The target is an ankyrin repeat domain-containing protein from Acinetobacter: MHDASAHGRPILLEYLVNKGADINERGGVLGGNALNEAVKNQHIDIINYLLDLNIEMIIEEPEYNPLFTAIYVGNLTIVKILIFRGIDYKISYTGDYMNNMDAEAFALERREKQIASYLNSLKHKD

The starting design is an 88-residue minibinder: SREEKEEKLKKELEKFVKKVLKGEATEEDALKIVELLVEVGPEYQALAKDLAIVAGAGFSKEASLKVIKAIAKRLGVFEEIEEIIKNN

Co-folded model of the target and the binder:
């Protein structure tokens, strides 16, 4: 499919980009960026569109990290896309609900066995 | 004028919030709001991006109302919008 509008292409985001908007600015009240929202809603065509525009893959906070969001929603396909596109899957977080938790550990906590297995396989390559 | 643009934005936001509450909002409806936000001033640009994200994600009621309320607050019509939300 070459026409993104037929598959949920973000017509409004294209409009804003054409008007000079910076897609890497984080949102006003939503907190993250467009990639985080697209992953929450599992819109693969929009995810690929945004990544083709070099949208930032936020890794500073686990709440807005698209890899952690993909694990949360349980979508292995999106996990694979993000890793293929170069997201740092080895970063870990420590906070109120996380203790040195990387993506594999988060997948295990979420009981996402296929995702955890995939992430584990990547660590053997390293 | 800025005041004319703000009044048009207020009117279209009131129509839009009603459509969101009924589950009838479309990307075309959101585009009208996005265009007005961009026209009013640069301080609305982040909210225009938020609305574009919400529309692309299928108009989740919670996310849509969060953005609508933020626009209303910036525009000085928060209580008018809250009244519409209460009554629908």
């Amino acid at each position: 499919m070459h026409d993104a509008s037929a598959h949920g292409r973000p017509i409004l985001l294209e409009y804003l980009v054409n008007k000079g908007a910076d897609i890497n600015e984080r949102g006003g009240v939503l907190g993250g960026n467009a990639l985080n929202e697209a992953v929450k809603n599992q819109h693969i065509d929009i995810i690929n569109y945004l990544l083709d525009l070099n949208i930032e893959m936020i890794i500073e906070e686990p709440e807005y990290n698209p890899l952690f969001t993909a694990i949360y929603v349980g979508n292995l396909t999106i996990v694979k896309i993000l890793i293929f596109r170069g997201i740092d899957y080895k970063i870990s977080y420590t906070g109120d609900y996380m203790n040195n938790m990387d993506a594999e550990a988060f997948a295990l906590e979420r009981r996402e066995k296929q995702i955890a297995s995939y992430l584990n396989s990547l660590k053997h390559k390293d | 004028s800025r005041e004319e643009k703000e009044e048009k934005l207020k009117k279209e936001l009131e129509k839009f919030v009603k459509k969101v509450l009924k589950g009838e909002a479309t990307e075309e409806d959101a585009l009208k709001i996005v265009e007005l936000l961009v026209e009013v001033g640069p301080e609305y640009q982040a909210l225009a991006k938020d609305l574009a994200i919400v529309a692309g994600a299928g108009f989740s009621k919670e996310a849509s109302l969060k953005v609508i309320k933020a626009i209303a607050k910036r525009l000085g019509v928060f209580e008018e919008i809250e009244e519409i939300i209460k009554n629908n």

The site on the target combines a greasy helical patch (Leu12, Leu13, Tyr15, Leu16), a glycine-rich loop carrying Val29 and Leu30, and a helix bearing Ala34, Glu37 and Asn41. The binder's second helix meets the patch, its fourth meets the loop, and its third spans all three regions.

Every structure and binding outcome here is computed, and none is measured. Each candidate makes swaps in the parent, the best design so far. Residues belong to the binder unless identified as the target's.

With phenylalanine in place of Asp50, the binder is predicted to underperform the parent. The aspartate hydrogen-bonds to the backbone of target Gly28 and Val29, which a phenyl ring cannot do. That may be the cost, though the candidate has no reliable pose.

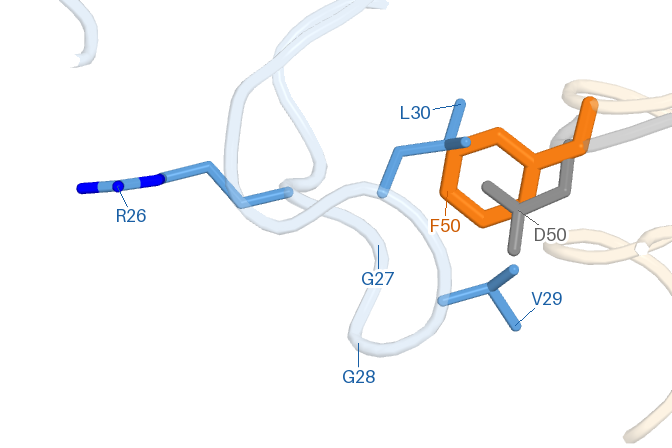
Phenylalanine (orange) in place of Asp50 (gray), with target Gly28, Val29 and Leu30 in blue. The close-ups each come from a single predicted structure, whose polar contacts are dashed; only those that persist from model to model count as bonds in the text.

Predicted binding with asparagine in place of Asp50 and glutamate in place of Val54 is impaired. Asparagine keeps the aspartate's shape without its charge, while Val54 only grazes target Leu30. The new pose is uncertain, and either swap could be responsible.

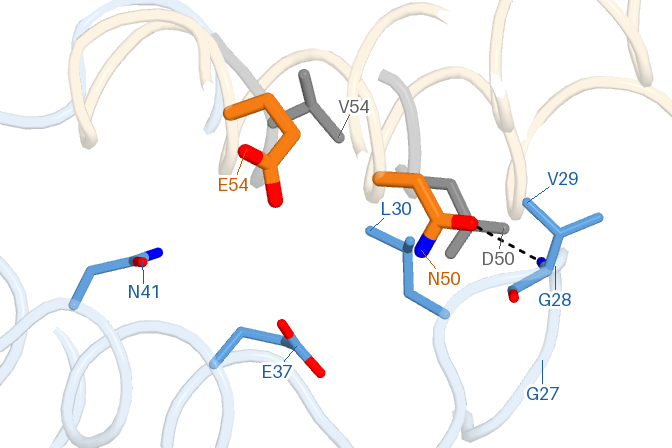
Asparagine in place of Asp50 and glutamate in place of Val54, with target Val29, Leu30 and Glu37.

Consider asparagine in place of Glu27 and leucine in place of Ala52, which together worsen modelled binding. Glu27 is peripheral, but Ala52 sits against target Leu12 and Leu13. Leucine may crowd that spot, although no dependable pose confirms it.

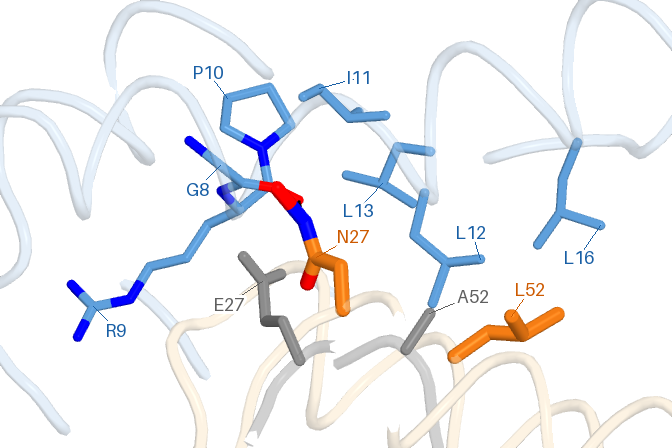
Asparagine in place of Glu27 and leucine in place of Ala52, with target Arg9, Leu12 and Leu13.

The binder now takes phenylalanine in place of Gln45, methionine in place of Asp50, asparagine in place of Gly56 and aspartate in place of Ala70. Its predicted grip is greatly loosened. No clear pose emerges, but losing Asp50's hydrogen bonds and putting a charge where Ala70 meets target Val29 are plausible causes.

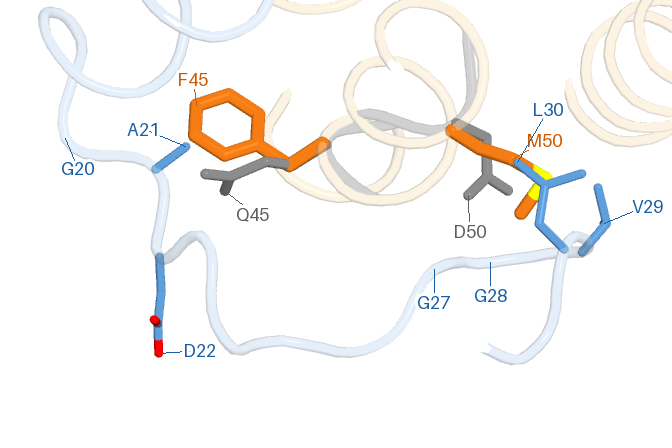
Methionine in place of Asp50 and phenylalanine in place of Gln45, laid onto the parent's pose, with target Ala21 and Val29.

After swapping in aspartate in place of Leu47 and proline in place of Asp50, the binder is expected to bind more loosely. Both original residues hold target Val29, and proline tends to disrupt helices. Without a trustworthy pose, these remain only suspects.

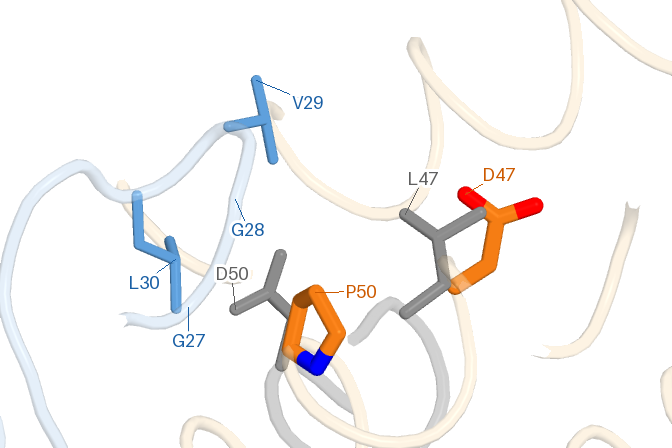
Aspartate in place of Leu47 and proline in place of Asp50, with target Gly27 through Leu30.

With threonine in place of Asp50 and phenylalanine in place of Ala52, the candidate is predicted to trail the parent. Its placement is unresolved, but threonine may not reach the target's loop backbone, and the ring may be too bulky beside target Leu13.

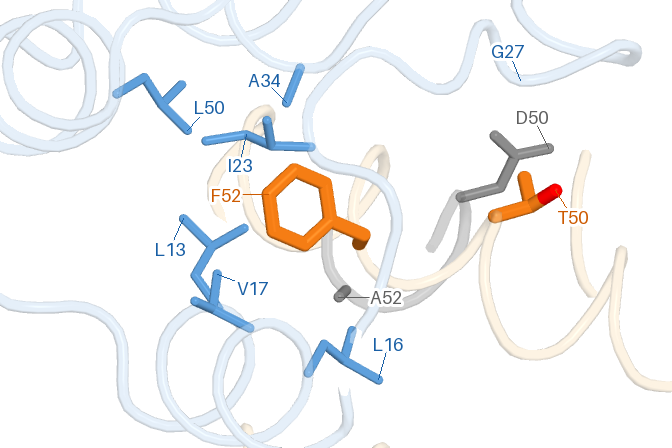
Threonine in place of Asp50 and phenylalanine in place of Ala52, with target Leu13, Leu16 and Gly27.

Computed binding with isoleucine in place of both Val34 and Lys49 is greatly improved. On the second helix, Val34 touches only target Leu16, whereas the larger Ile34 also reaches target Leu12 and Tyr15. Ile49 gives up lysine's hydrogen bonds to the backbone of target Asp22 and Glu25 and makes only glancing contact. Nearby, Ala48 settles against target Leu16, and Asp50 gains a bond to the backbone of target Leu30. Fuller coverage of the greasy patch may explain the gain, though neither swap is tested alone. Both carry forward.

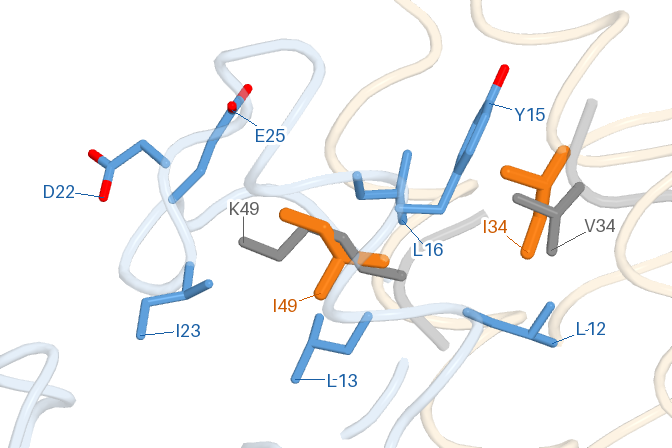
Isoleucine in place of Val34 and Lys49, with target Leu12, Tyr15, Leu16, Asp22 and Glu25.

Consider glutamate in place of Lys8, valine in place of Ile34, aspartate in place of Glu35 and lysine in place of Asp50, which sharply worsen predicted binding. Val34 retreats to target Leu16 alone, and Lys50 bonds to the target backbone at Gly32 instead of Val29 and Leu30. The binder shifts, with Leu47 losing target Val29 and Ile53 losing target Leu30. A new hydrogen bond from Asp35 to target Tyr15 evidently cannot compensate.

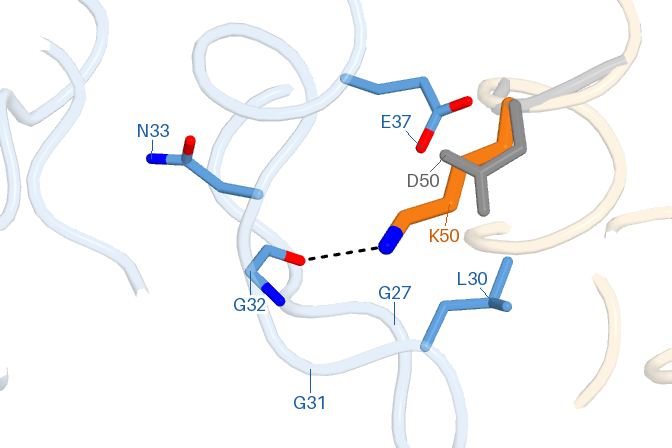
Lysine in place of Asp50, with the parent laid onto the new pose, beside target Leu30, Gly32 and Glu37.

The binder is altered by isoleucine in place of Glu35, phenylalanine in place of Leu47, and leucine in place of both Asp50 and Ala70. Its modelled grip is loosened. Three of the new side chains touch target Val29, but position 50's hydrogen bonds vanish and the pose moves. Grease alone seems a poor match for this loop.

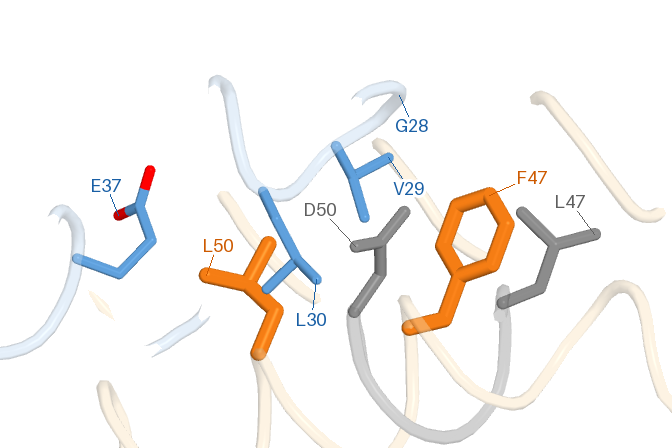
Leucine in place of Asp50 and phenylalanine in place of Leu47, with target Val29, Leu30 and Glu37.

After receiving serine in place of Ala57, the binder is predicted to bind about as before. Packing against target Glu37 becomes a hydrogen bond to it, apparently an even trade. The parent stays.

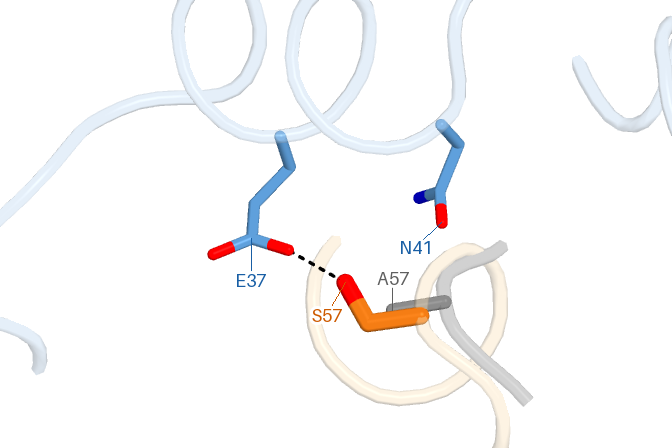
Serine in place of Ala57, with target Glu37 and Asn41.

With leucine in place of Gly56, the binder is predicted to outperform the parent. Glycine merely brushes target Asn41, while leucine rests on target Ala34 and hydrogen-bonds to that asparagine through its own backbone. It probably fills empty space and may also steady the third helix. This becomes the parent.

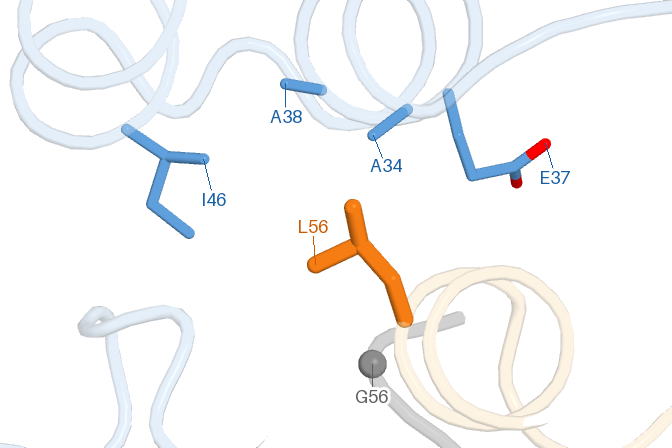
Leucine in place of Gly56, with target Ala34, Glu37 and Ile46.

Modelled binding with arginine in place of Ala48 is severely impaired. Alanine tucks against target Leu16, but arginine finds no lasting partner. The binder shifts, and Leu31 and Ile34 both lose target Leu12, suggesting that a long, charged side chain does not fit beside the greasy patch.

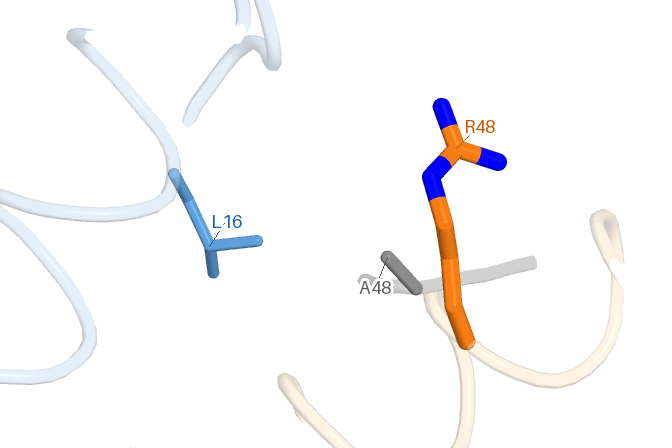
Arginine in place of Ala48, with target Leu16.

Consider lysine in place of Glu6, methionine in place of Leu37, serine in place of Ala57 and leucine in place of Ala63, which together improve predicted binding. Positions 6 and 37 make no steady target contact, Leu63 only skims the surface, and Ser57 touches target Glu37 as alanine does. Leu56 newly reaches target Ile46, but the contacts do not clearly explain the gain. All four swaps carry forward.

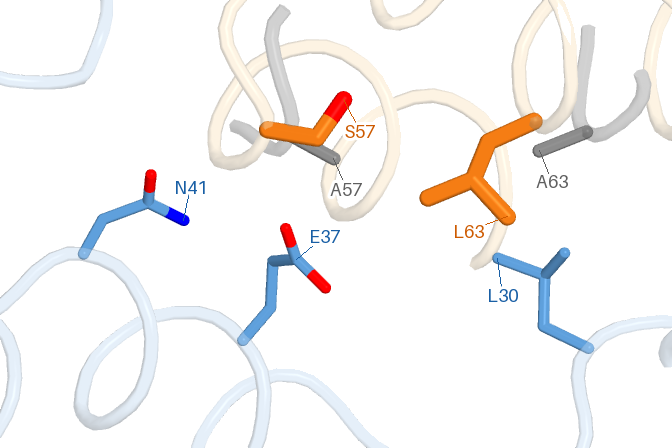
Serine in place of Ala57 and leucine in place of Ala63, with target Leu30, Glu37 and Asn41.

The binder next takes histidine in place of both Ala46 and Leu56. Its computed grip is much looser. His56 leaves target Ala34, Glu37 and Ile46 for the target's Pro10 to Leu13 stretch. His46 lies against the loop's glycines, while Leu47 loses target Val29 and Asp50 loses its bond to target Leu30. Either disturbance could matter.

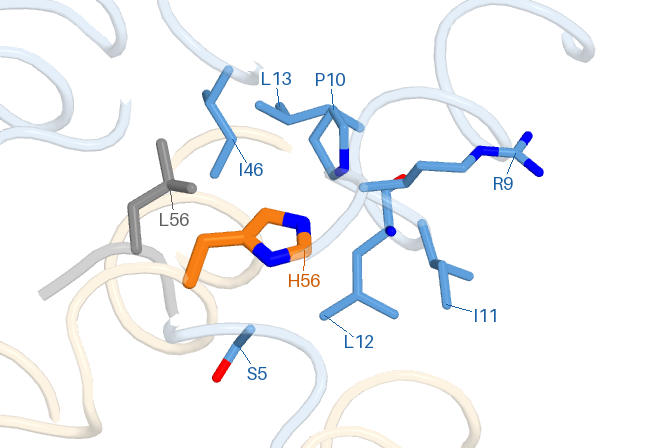
Histidine in place of Leu56, with target Pro10 through Leu13 and Ile46.

After gaining asparagine in place of Ile53, the binder is expected to bind more weakly. Isoleucine bridges target Leu30, Asn33, Ala34 and Glu37, and asparagine keeps only the alanine. This central position appears to need nonpolar bulk.

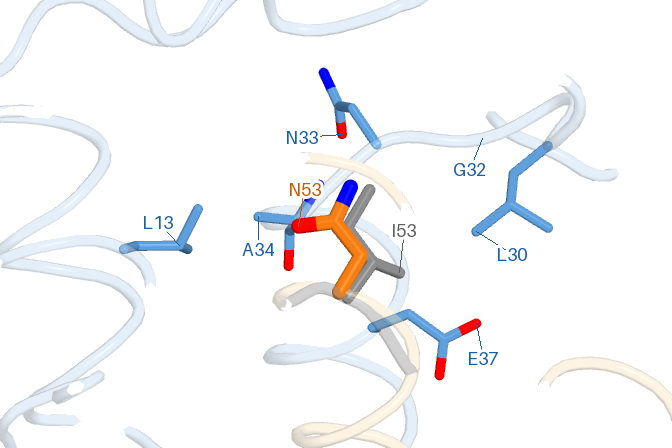
Asparagine in place of Ile53, with target Leu30, Asn33, Ala34 and Glu37.

With glutamine in place of Glu27, the binder roughly matches the parent in predicted binding. A faint contact becomes a hydrogen bond to the backbone of target Arg9 and packing against target Ile11. Contacts at the rim may simply replace those with water. The swap is not kept.

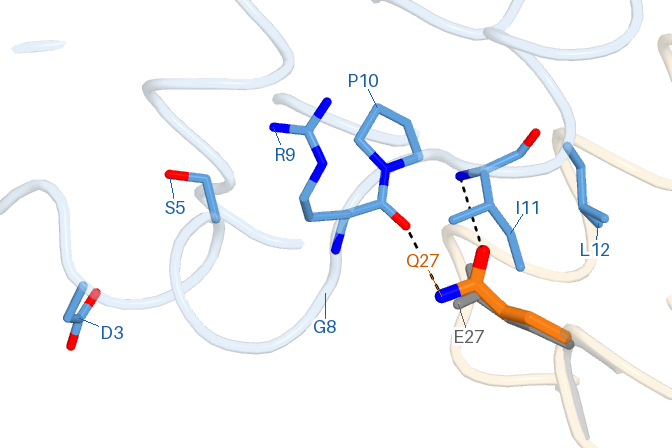
Glutamine in place of Glu27, with target Arg9 and Ile11.

Predicted binding with glutamine in place of Ile49 and glutamate in place of Leu56 is strongly impaired. Gln49 trades target Ile23 for target Leu16 and a bond to the backbone of target Asp22. Glu56 abandons leucine's niche for the backbone of target Ile11 and Leu12. The new hydrogen bonds apparently fail to repay the lost packing.

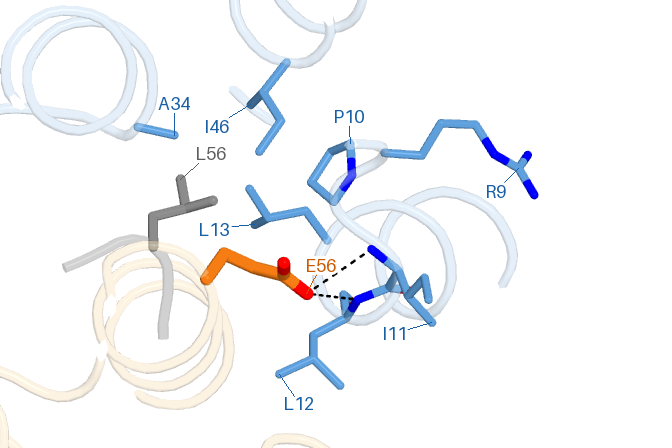
Glutamate in place of Leu56, with target Ile11, Leu12, Ala34 and Ile46.

The best design overall, predicted to bind far better than the start, carries Lys6, Ile34, Met37, Ile49, Leu56, Ser57 and Leu63: SREEKKEKLKKELEKFVKKVLKGEATEEDALKIIELMVEVGPEYQALAIDLAIVALSGFSKELSLKVIKAIAKRLGVFEEIEEIIKNN

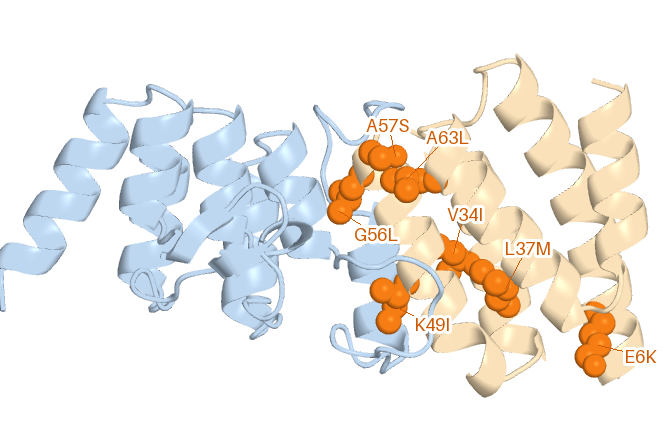
The final complex, with the target pale blue, the binder pale orange and side chains changed from the start as orange spheres.

On the target's greasy patch, the predictions favor nonpolar cover from Leu31 and Ile34, with Ile49 nearby and small alanines at 48 and 52. At the target's Val29 and Leu30, they favor Asp50 bonding to the backbone, supported by Lys66 and by packing from Leu47, Val67 and Ala70. Around target Ala34, they favor aliphatic bulk from Ile53 and Leu56. Positions 27 and 57 tolerate modest polar swaps.

They argue against replacing Asp50, since every candidate that does so fares worse, though only phenylalanine is tested alone. They also disfavor arginine at 48 and asparagine at 53 and, less certainly because the swaps come in pairs, bulk at 52 and polar side chains at 56.